Student: The target is a transposase family protein from Clostridium: MPLDFNFIENLIGLQDIKVRSLNVNNGVVEIYAESKTHSAICPKCNKTTYKVHDHREQSYEHLPIWNKVTIIHLKICRYVCECDLNHPFDETFCFIRKYQPHTIPFEKFVFKLTCKKHYKECG

The starting design is a 94-residue minibinder: QKYKSPQEFFGDFIEKLAENFASPEGKAYLVPTKNGSIPIIVSKDSVNIFLGEPEELLKKYPVTASPEEIERMRKFMEEMAEEFERFKKELEKQ

Modelled complex:
């Protein structure tokens, strides 16, 4: 039975993404991912739209995988809704904050390291 | 046991891909699986595994591995899959 690459999504520990490719380059793990749903909820009318206007890539540092720096290259689509065809909007992901260079789990990991360093200095 | 975590297994898998299938300029494999073919590009410094639709990717990265090299990769992938299943069973016992 061939190796099941679904475990890669489990290694990342992020919800509702599909991994498009995995690159390991010079000791850095790079993962290209996108939304599984291929849809977005319009912020004005709350209807679901499947109409992609355009897309861009944003990169986020994530939790290390086997002690290697891990970067998520996320395809972020802008969608357009029939209620306002002239104002595309970005899809959102629960594990990132817009305009931040790190995933939320990475931010929690850094907090944990700060607490660990503090304990070592106090202990 | 050989692996303490799925991450460690994954690291070993990637290292073995690089060691056994790399070429200096990169070599492109189209590895058949039950659920379709997986493009894999391996060079000395990188391993790229593509899990999406292969048709457009193959225009950009044509297969350069020979049929014999692809069969070696397929067998390697089967061996790694069997090892991963054994590893998963070991974790369930603990």
């Amino acid at each position: 039975m061939p190796l099941d690459f679904n475990f890669i999504e489990n290694l990342i520990g992020l919800q509702d993404i599909k991994v498009r490719s995995l690159n390991v380059n010079n000791g850095v793990v790079e993962i290209y991912a996108e939304s599984k749903t291929h849809s977005a909820i319009c912020p004005k009318c709350n209807k679901t739209t499947y109409k992609v206007h355009d897309h861009r890539e944003q990169s986020y540092e994530h939790l290390p995988i086997w002690n290697k720096v891990t970067i998520i290259h996320l395809k972020i689509c802008r969608y357009v809704c029939e209620c306002d065809l002239n104002h595309p909007f970005d899809e959102t992901f629960c594990f990132i904050r817009k305009y931040q260079p790190h995933t939320i789990p990475f931010e929690k990991f850094v907090f944990k390291l700060t607490c660990k360093k503090h304990y070592k200095e106090c202990g | 046991q050989k692996y303490k975590s799925p991450q460690e297994f994954f690291g070993d898998f990637i290292e073995k891909l690089a060691e056994n299938f790399a070429s200096p300029e990169g070599k492109a494999y189209l590895v058949p699986t039950k659920n379709g073919s997986i493009p894999i590009i391996v060079s000395k410094d990188s391993v790229n595994i593509f899990l999406g639709e292969p048709e457009e990717l193959l225009k950009k990265y044509p297969v350069t591995a020979s049929p014999e090299e692809i069969e070696r990769m397929r067998k390697f992938m089967e061996e790694m899959a069997e090892e991963f299943e054994r590893f998963k069973k070991e974790l369930e016992k603990q």

How does it sit?

Tutor: All structures and outcomes here are computed rather than measured, so real binding may differ. The binder's third strand pairs with a target strand, with backbone hydrogen bonds from Val47, Ile49 and Leu51 to target Val24, Leu22 and Arg20. Its first and third helices cover hydrophobic target residues, including Leu3, Phe5, Phe7 and Trp66.

Student: True or false: swapping Phe9→Asn and Leu51→Val weakens the binder.

Tutor: True, it is predicted to become far weaker. Binder Leu51 rests against target Phe5 and Val19, which a shorter valine may struggle to reach, while binder Phe9 has no consistent contact. The variant cannot be placed reliably, and neither swap can be blamed alone.

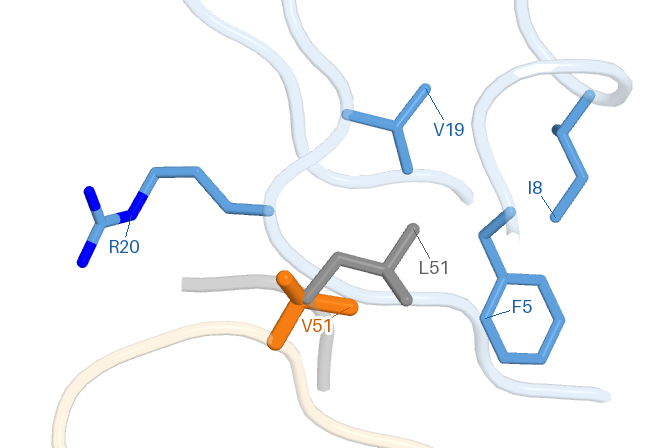
Leu51→Val near target Phe5, Val19 and Arg20, with the old side chain gray, the new one orange and target residues blue. In every panel, a dashed line is a polar contact in that particular model; a bond that most other predictions lack is treated as absent in the text.

Student: With Ile38→Thr, Ile49→Met and Ala81→Gln, does it bind more tightly or more loosely?

Tutor: Neither; it should bind about as well. Thr38 still touches target Phe5, Met49 adds packing on target Ile8 and Leu22, and Gln81 hydrogen-bonds to the backbone of target Asp4. The extra contacts bring no clear gain, so the starting design remains the baseline.

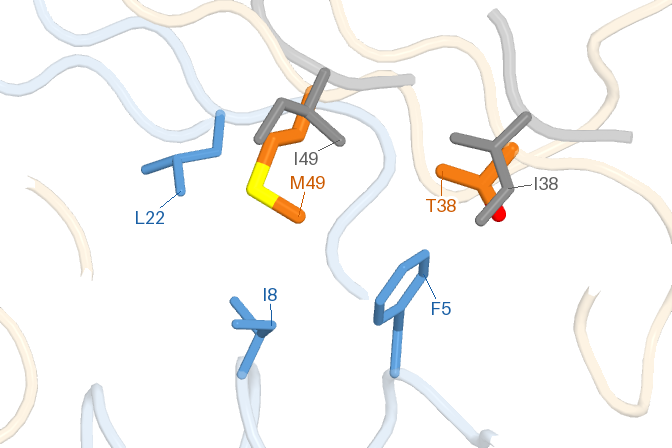
Ile49→Met and Ile38→Thr with target Phe5, Ile8 and Leu22.

Student: Does binding survive Phe13→His intact?

Tutor: Yes, intact in the prediction. The more polar histidine gives up phenylalanine's packing on target Leu3 and Phe5, perhaps tolerably because other binder residues also cover both. The baseline stays.

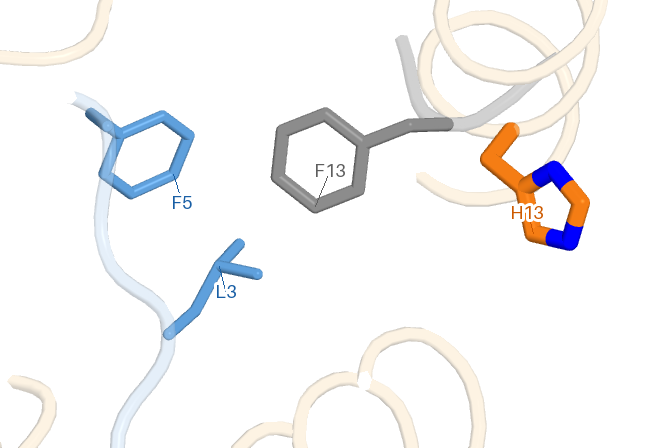
Phe13→His with target Leu3 and Phe5.

Student: Do Lys34→Arg, Val47→Phe and Phe84→Leu leave affinity intact?

Tutor: No, predicted affinity drops. The original residues meet target Pro2, Val24, and Leu3 and Phe7, respectively. Their replacements yield no trustworthy arrangement, so the cause stays open.

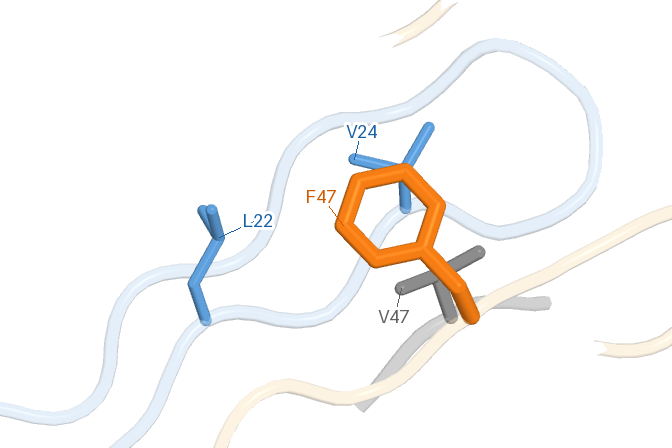
Val47→Phe with target Leu22 and Val24.

Student: True or false: Asn48→Asp with Ile49→Glu changes binding very little.

Tutor: True, as modelled, although the binder shifts. Position 48 loses its hydrogen bond to target Asn23, and position 49 leaves target Phe5 and Leu22. New first-helix packing on target Ile8, Leu11 and Ile12 may compensate. Neither swap is kept.

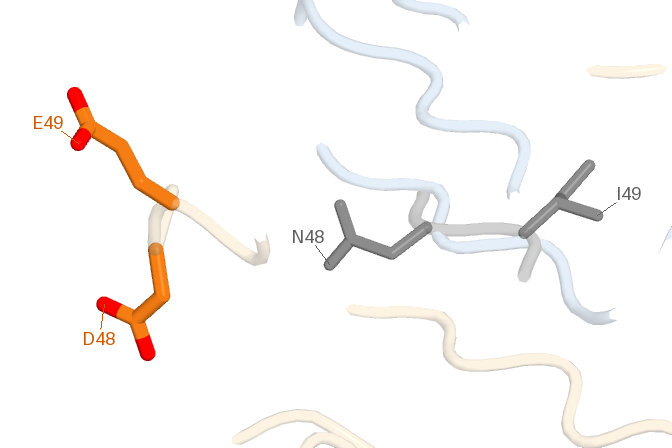
Ile49→Glu and Asn48→Asp, with the old binder overlaid on the new pose.

Student: Would it bind better or worse after Leu51→Ile and Glu53→Gln?

Tutor: Worse, the prediction says, with no dependable placement. Binder Glu53 only grazes target Arg20, whereas Leu51 is well engaged. Isoleucine, like valine, branches near the backbone and may fit poorly against target Phe5 and Val19, but neither round isolates this.

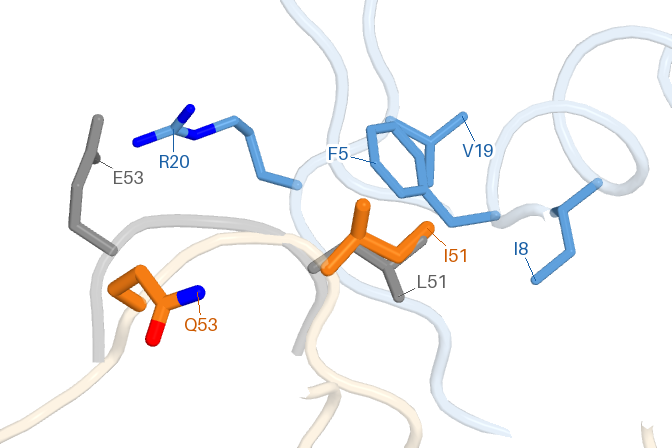
Leu51→Ile and Glu53→Gln with target Phe5, Val19 and Arg20.

Student: True or false: Gln7→Glu, Gly11→Asp and Asp45→Asn make a weaker binder.

Tutor: False; predicted binding barely shifts. Asp11 forms a salt bridge with target Lys68, and Asn45 retains the backbone bond to target Asn26. Position 7 keeps target Trp66 but loses Leu11 and Ile65, so gains and losses may cancel. The baseline is unchanged.

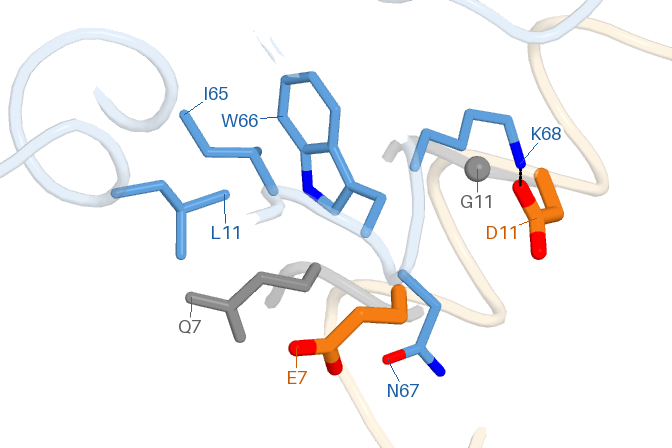
Gln7→Glu and Gly11→Asp with target Leu11, Ile65, Trp66 and Lys68.

Student: Is binding tighter or looser with Gln1→His and Gln7→Glu?

Tutor: Tighter, by prediction, and this becomes the baseline. Glu7 preserves glutamine's packing on target Leu11, Ile65 and Trp66 and adds a hydrogen bond to that tryptophan's backbone. A carboxylate is a good acceptor, and position 1 has no lasting contact either way. Still, Glu7 brings no gain in the previous combination, so the credit belongs to the pair.

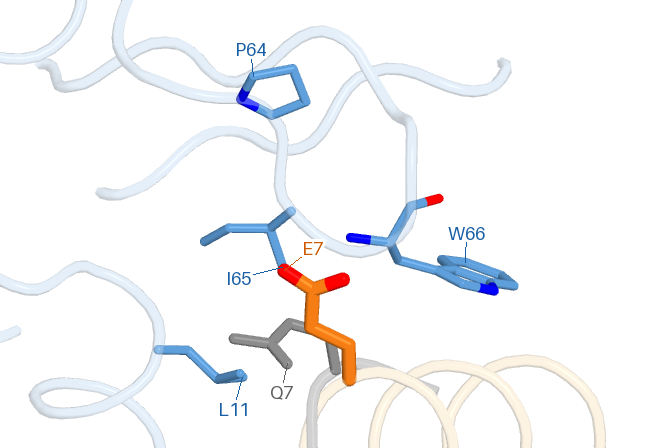
Gln7→Glu with target Leu11, Pro64, Ile65 and Trp66.

Student: Does binding survive Gly11→Asn intact?

Tutor: No, it is expected to weaken. Asparagine leans on target Trp66, which glycine only brushes, but binder Glu15 loses that tryptophan and binder Phe10 loses target Ile65. The added side chain may disturb its neighbors, although aspartate here is tolerated in an earlier combination.

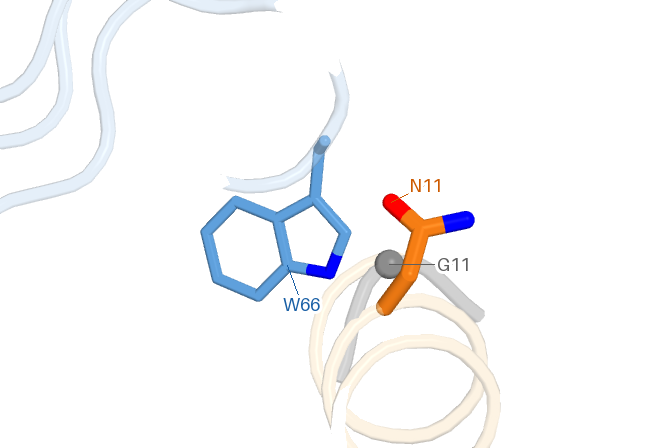
Gly11→Asn with target Trp66.

Student: Do Phe9→Trp and Ile14→Leu leave affinity intact?

Tutor: No, computed affinity drops. In this baseline, Phe9 lies against target Leu3 and Phe7; the larger tryptophan meets target Pro2 instead. Ile14 contacts target Val24 and Trp66, while leucine hardly reaches the valine. Both swaps stay hydrophobic, suggesting that shape matters.

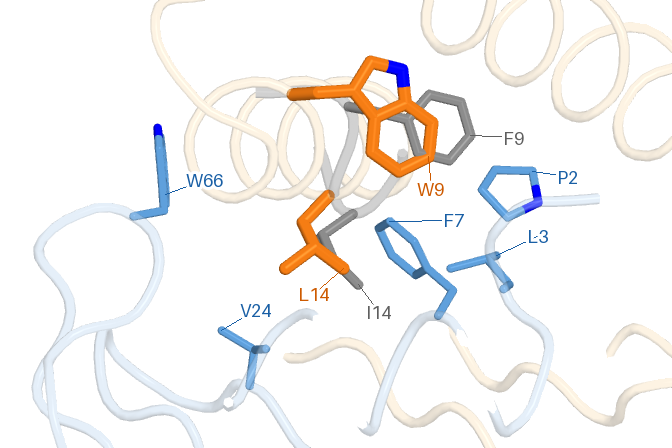
Ile14→Leu and Phe9→Trp with target Pro2, Leu3, Phe7, Val24 and Trp66.

Student: True or false: Arg74→Lys changes binding very little.

Tutor: False; predicted binding improves, and Lys74 joins the baseline. Neither side chain at this third-helix position steadily touches the target. Elsewhere, binder Glu7 gains another hydrogen bond to target Trp66 and binder Thr33 reaches target Phe5, while binder Phe10 loses some packing. The contacts don't explain how the swap acts.

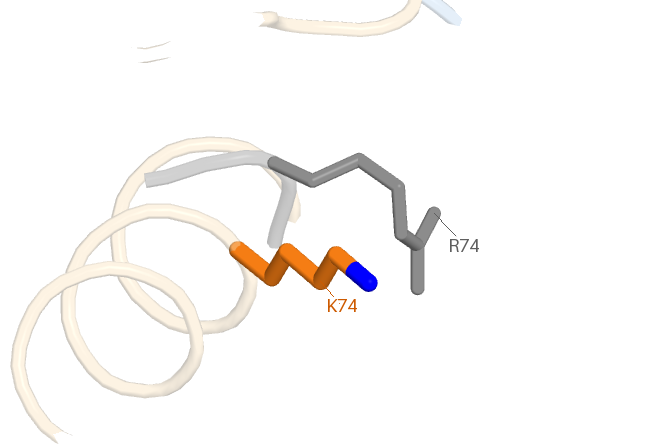
Arg74→Lys, with no target residue close enough to draw.

Student: Would it bind better or worse after Gly11→Asp and Ile49→Ser?

Tutor: Far worse, as modelled, and it sits differently. Asp11 gains a hydrogen bond to target Asn67, but Ser49 loses isoleucine's packing on target Phe5 and backbone bond to target Leu22. A small polar residue may anchor the strand poorly, though the earlier tolerance of Glu49 means polarity alone cannot explain it.

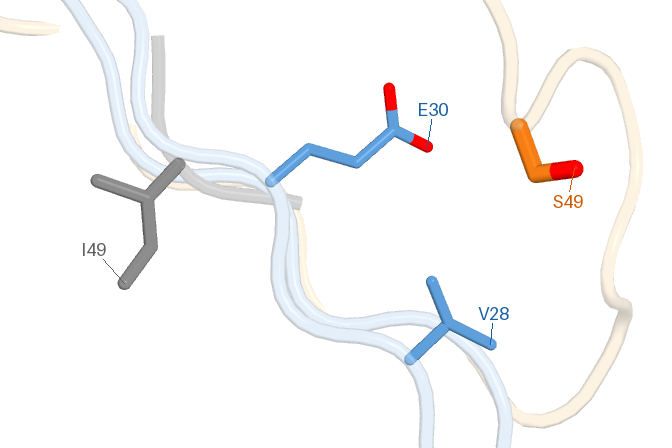
Ile49→Ser near target Val28 and Glu30, with the old binder overlaid on the new pose.

Student: True or false: Asn35→Lys with Asn48→Tyr weakens binding.

Tutor: True, it is predicted to weaken. The binder's loop residue Asn35 hydrogen-bonds to target Asn6 and the backbone of target Phe5. Lysine does neither, and neighboring loop contacts go too. Tyr48 touches target Ser21 and Asn23 but drops the hydrogen bond to the latter. Either loss could matter.

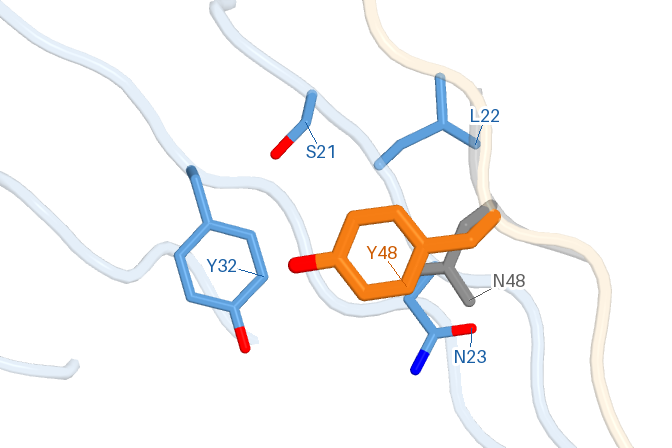
Asn48→Tyr with target Ser21, Leu22, Asn23 and Tyr32.

Student: Do Asp45→Tyr, Phe50→Ser and Glu53→Trp make binding tighter or looser?

Tutor: Far looser in the prediction, with the binder displaced. Tyr45 makes a backbone bond to target Asn26, Ser50 trades packing on target Ser21 for a hydrogen bond, and Trp53 finds no stable partner. First-helix contacts also rearrange, and no single cause stands out.

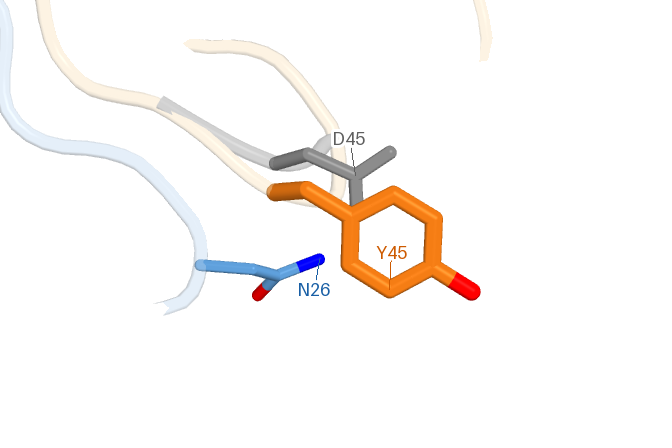
Asp45→Tyr with target Asn26.

Student: Does binding survive Asn35→Asp, Ile38→Gln and Asp45→Asn intact?

Tutor: Yes, and it is predicted to improve, so all three enter the baseline. Asp35 keeps the hydrogen bond to target Asn6 but sits near the like charge of target Asp4. On the second strand, position 38 releases target Phe5, which binder Val31 now touches. Position 45 stays marginal. These contacts don't readily explain the gain.

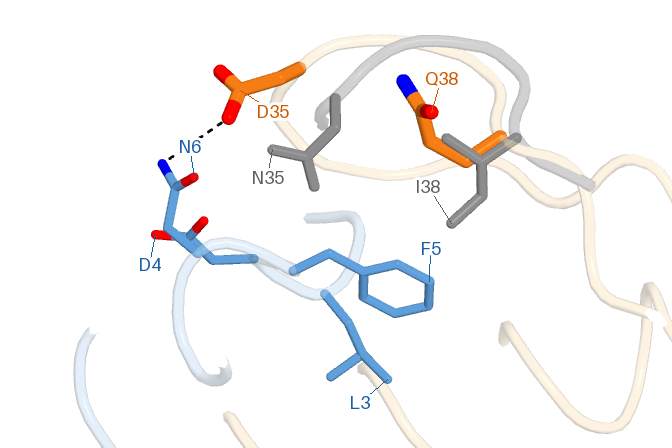
Asn35→Asp and Ile38→Gln with target Leu3, Asp4, Phe5 and Asn6.

Student: Do Asn48→Asp and Leu51→Tyr leave affinity intact?

Tutor: No, expected affinity drops. Asp48 adds a hydrogen bond to target Asn23, and Tyr51 reaches target Leu3 and Asp4 but abandons target Phe5. The binder shifts, and its Glu7 loses a bond to target Trp66. Tyrosine may be too bulky for leucine's place.

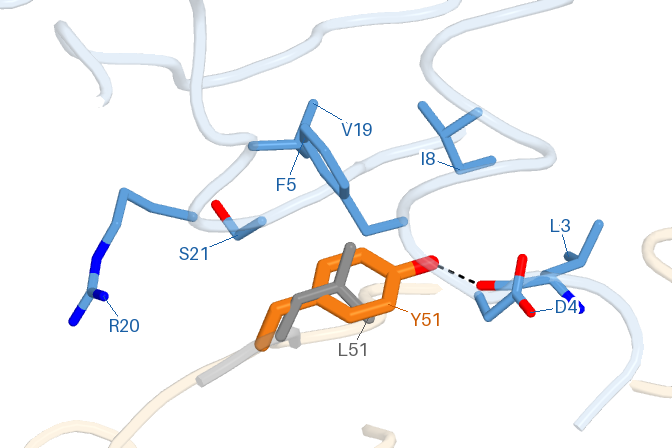
Leu51→Tyr with target Leu3, Asp4, Phe5, Val19 and Arg20.

Student: Which design comes out best?

Tutor: The one carrying Gln1→His, Gln7→Glu, Asn35→Asp, Ile38→Gln, Asp45→Asn and Arg74→Lys. It is predicted to bind far better than the start, with a confidently modelled interface.

Its sequence is: HKYKSPEEFFGDFIEKLAENFASPEGKAYLVPTKDGSQPIIVSKNSVNIFLGEPEELLKKYPVTASPEEIERMKKFMEEMAEEFERFKKELEKQ

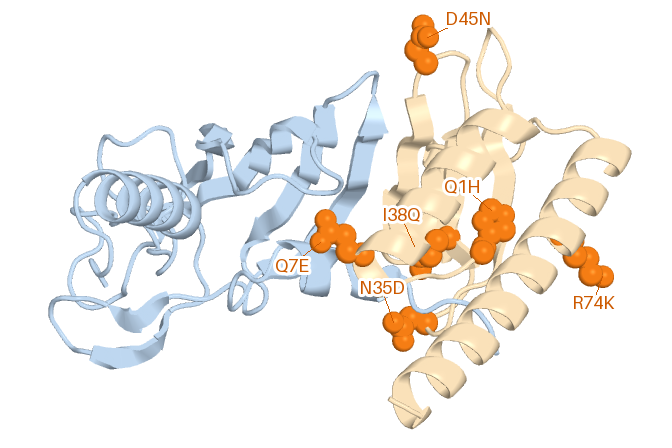
The final complex, with the target pale blue, the binder pale orange and side chains that differ from the start as orange spheres.

Student: What does this target want from a binder?

Tutor: The predictions favor a strand whose positions 47, 49 and 51 pair with the target's backbone, plus hydrophobic cover for target Leu3, Phe5 and Phe7. On the binder, that suggests keeping Leu51, Ile49, Phe9, Phe10 and Ile14, although position 49 accepts methionine in one combination. At the edges, they favor Glu7 bonding to target Trp66 and a short polar residue at binder position 35 reaching target Asn6. Binder Lys74 helps for unclear reasons.

They argue against asparagine at binder position 11 and, less certainly because the swaps come in groups, against replacing Leu51 or introducing Ser49, Ser50 or Lys35. An added contact is no guarantee of better predicted binding, especially when existing ones give way.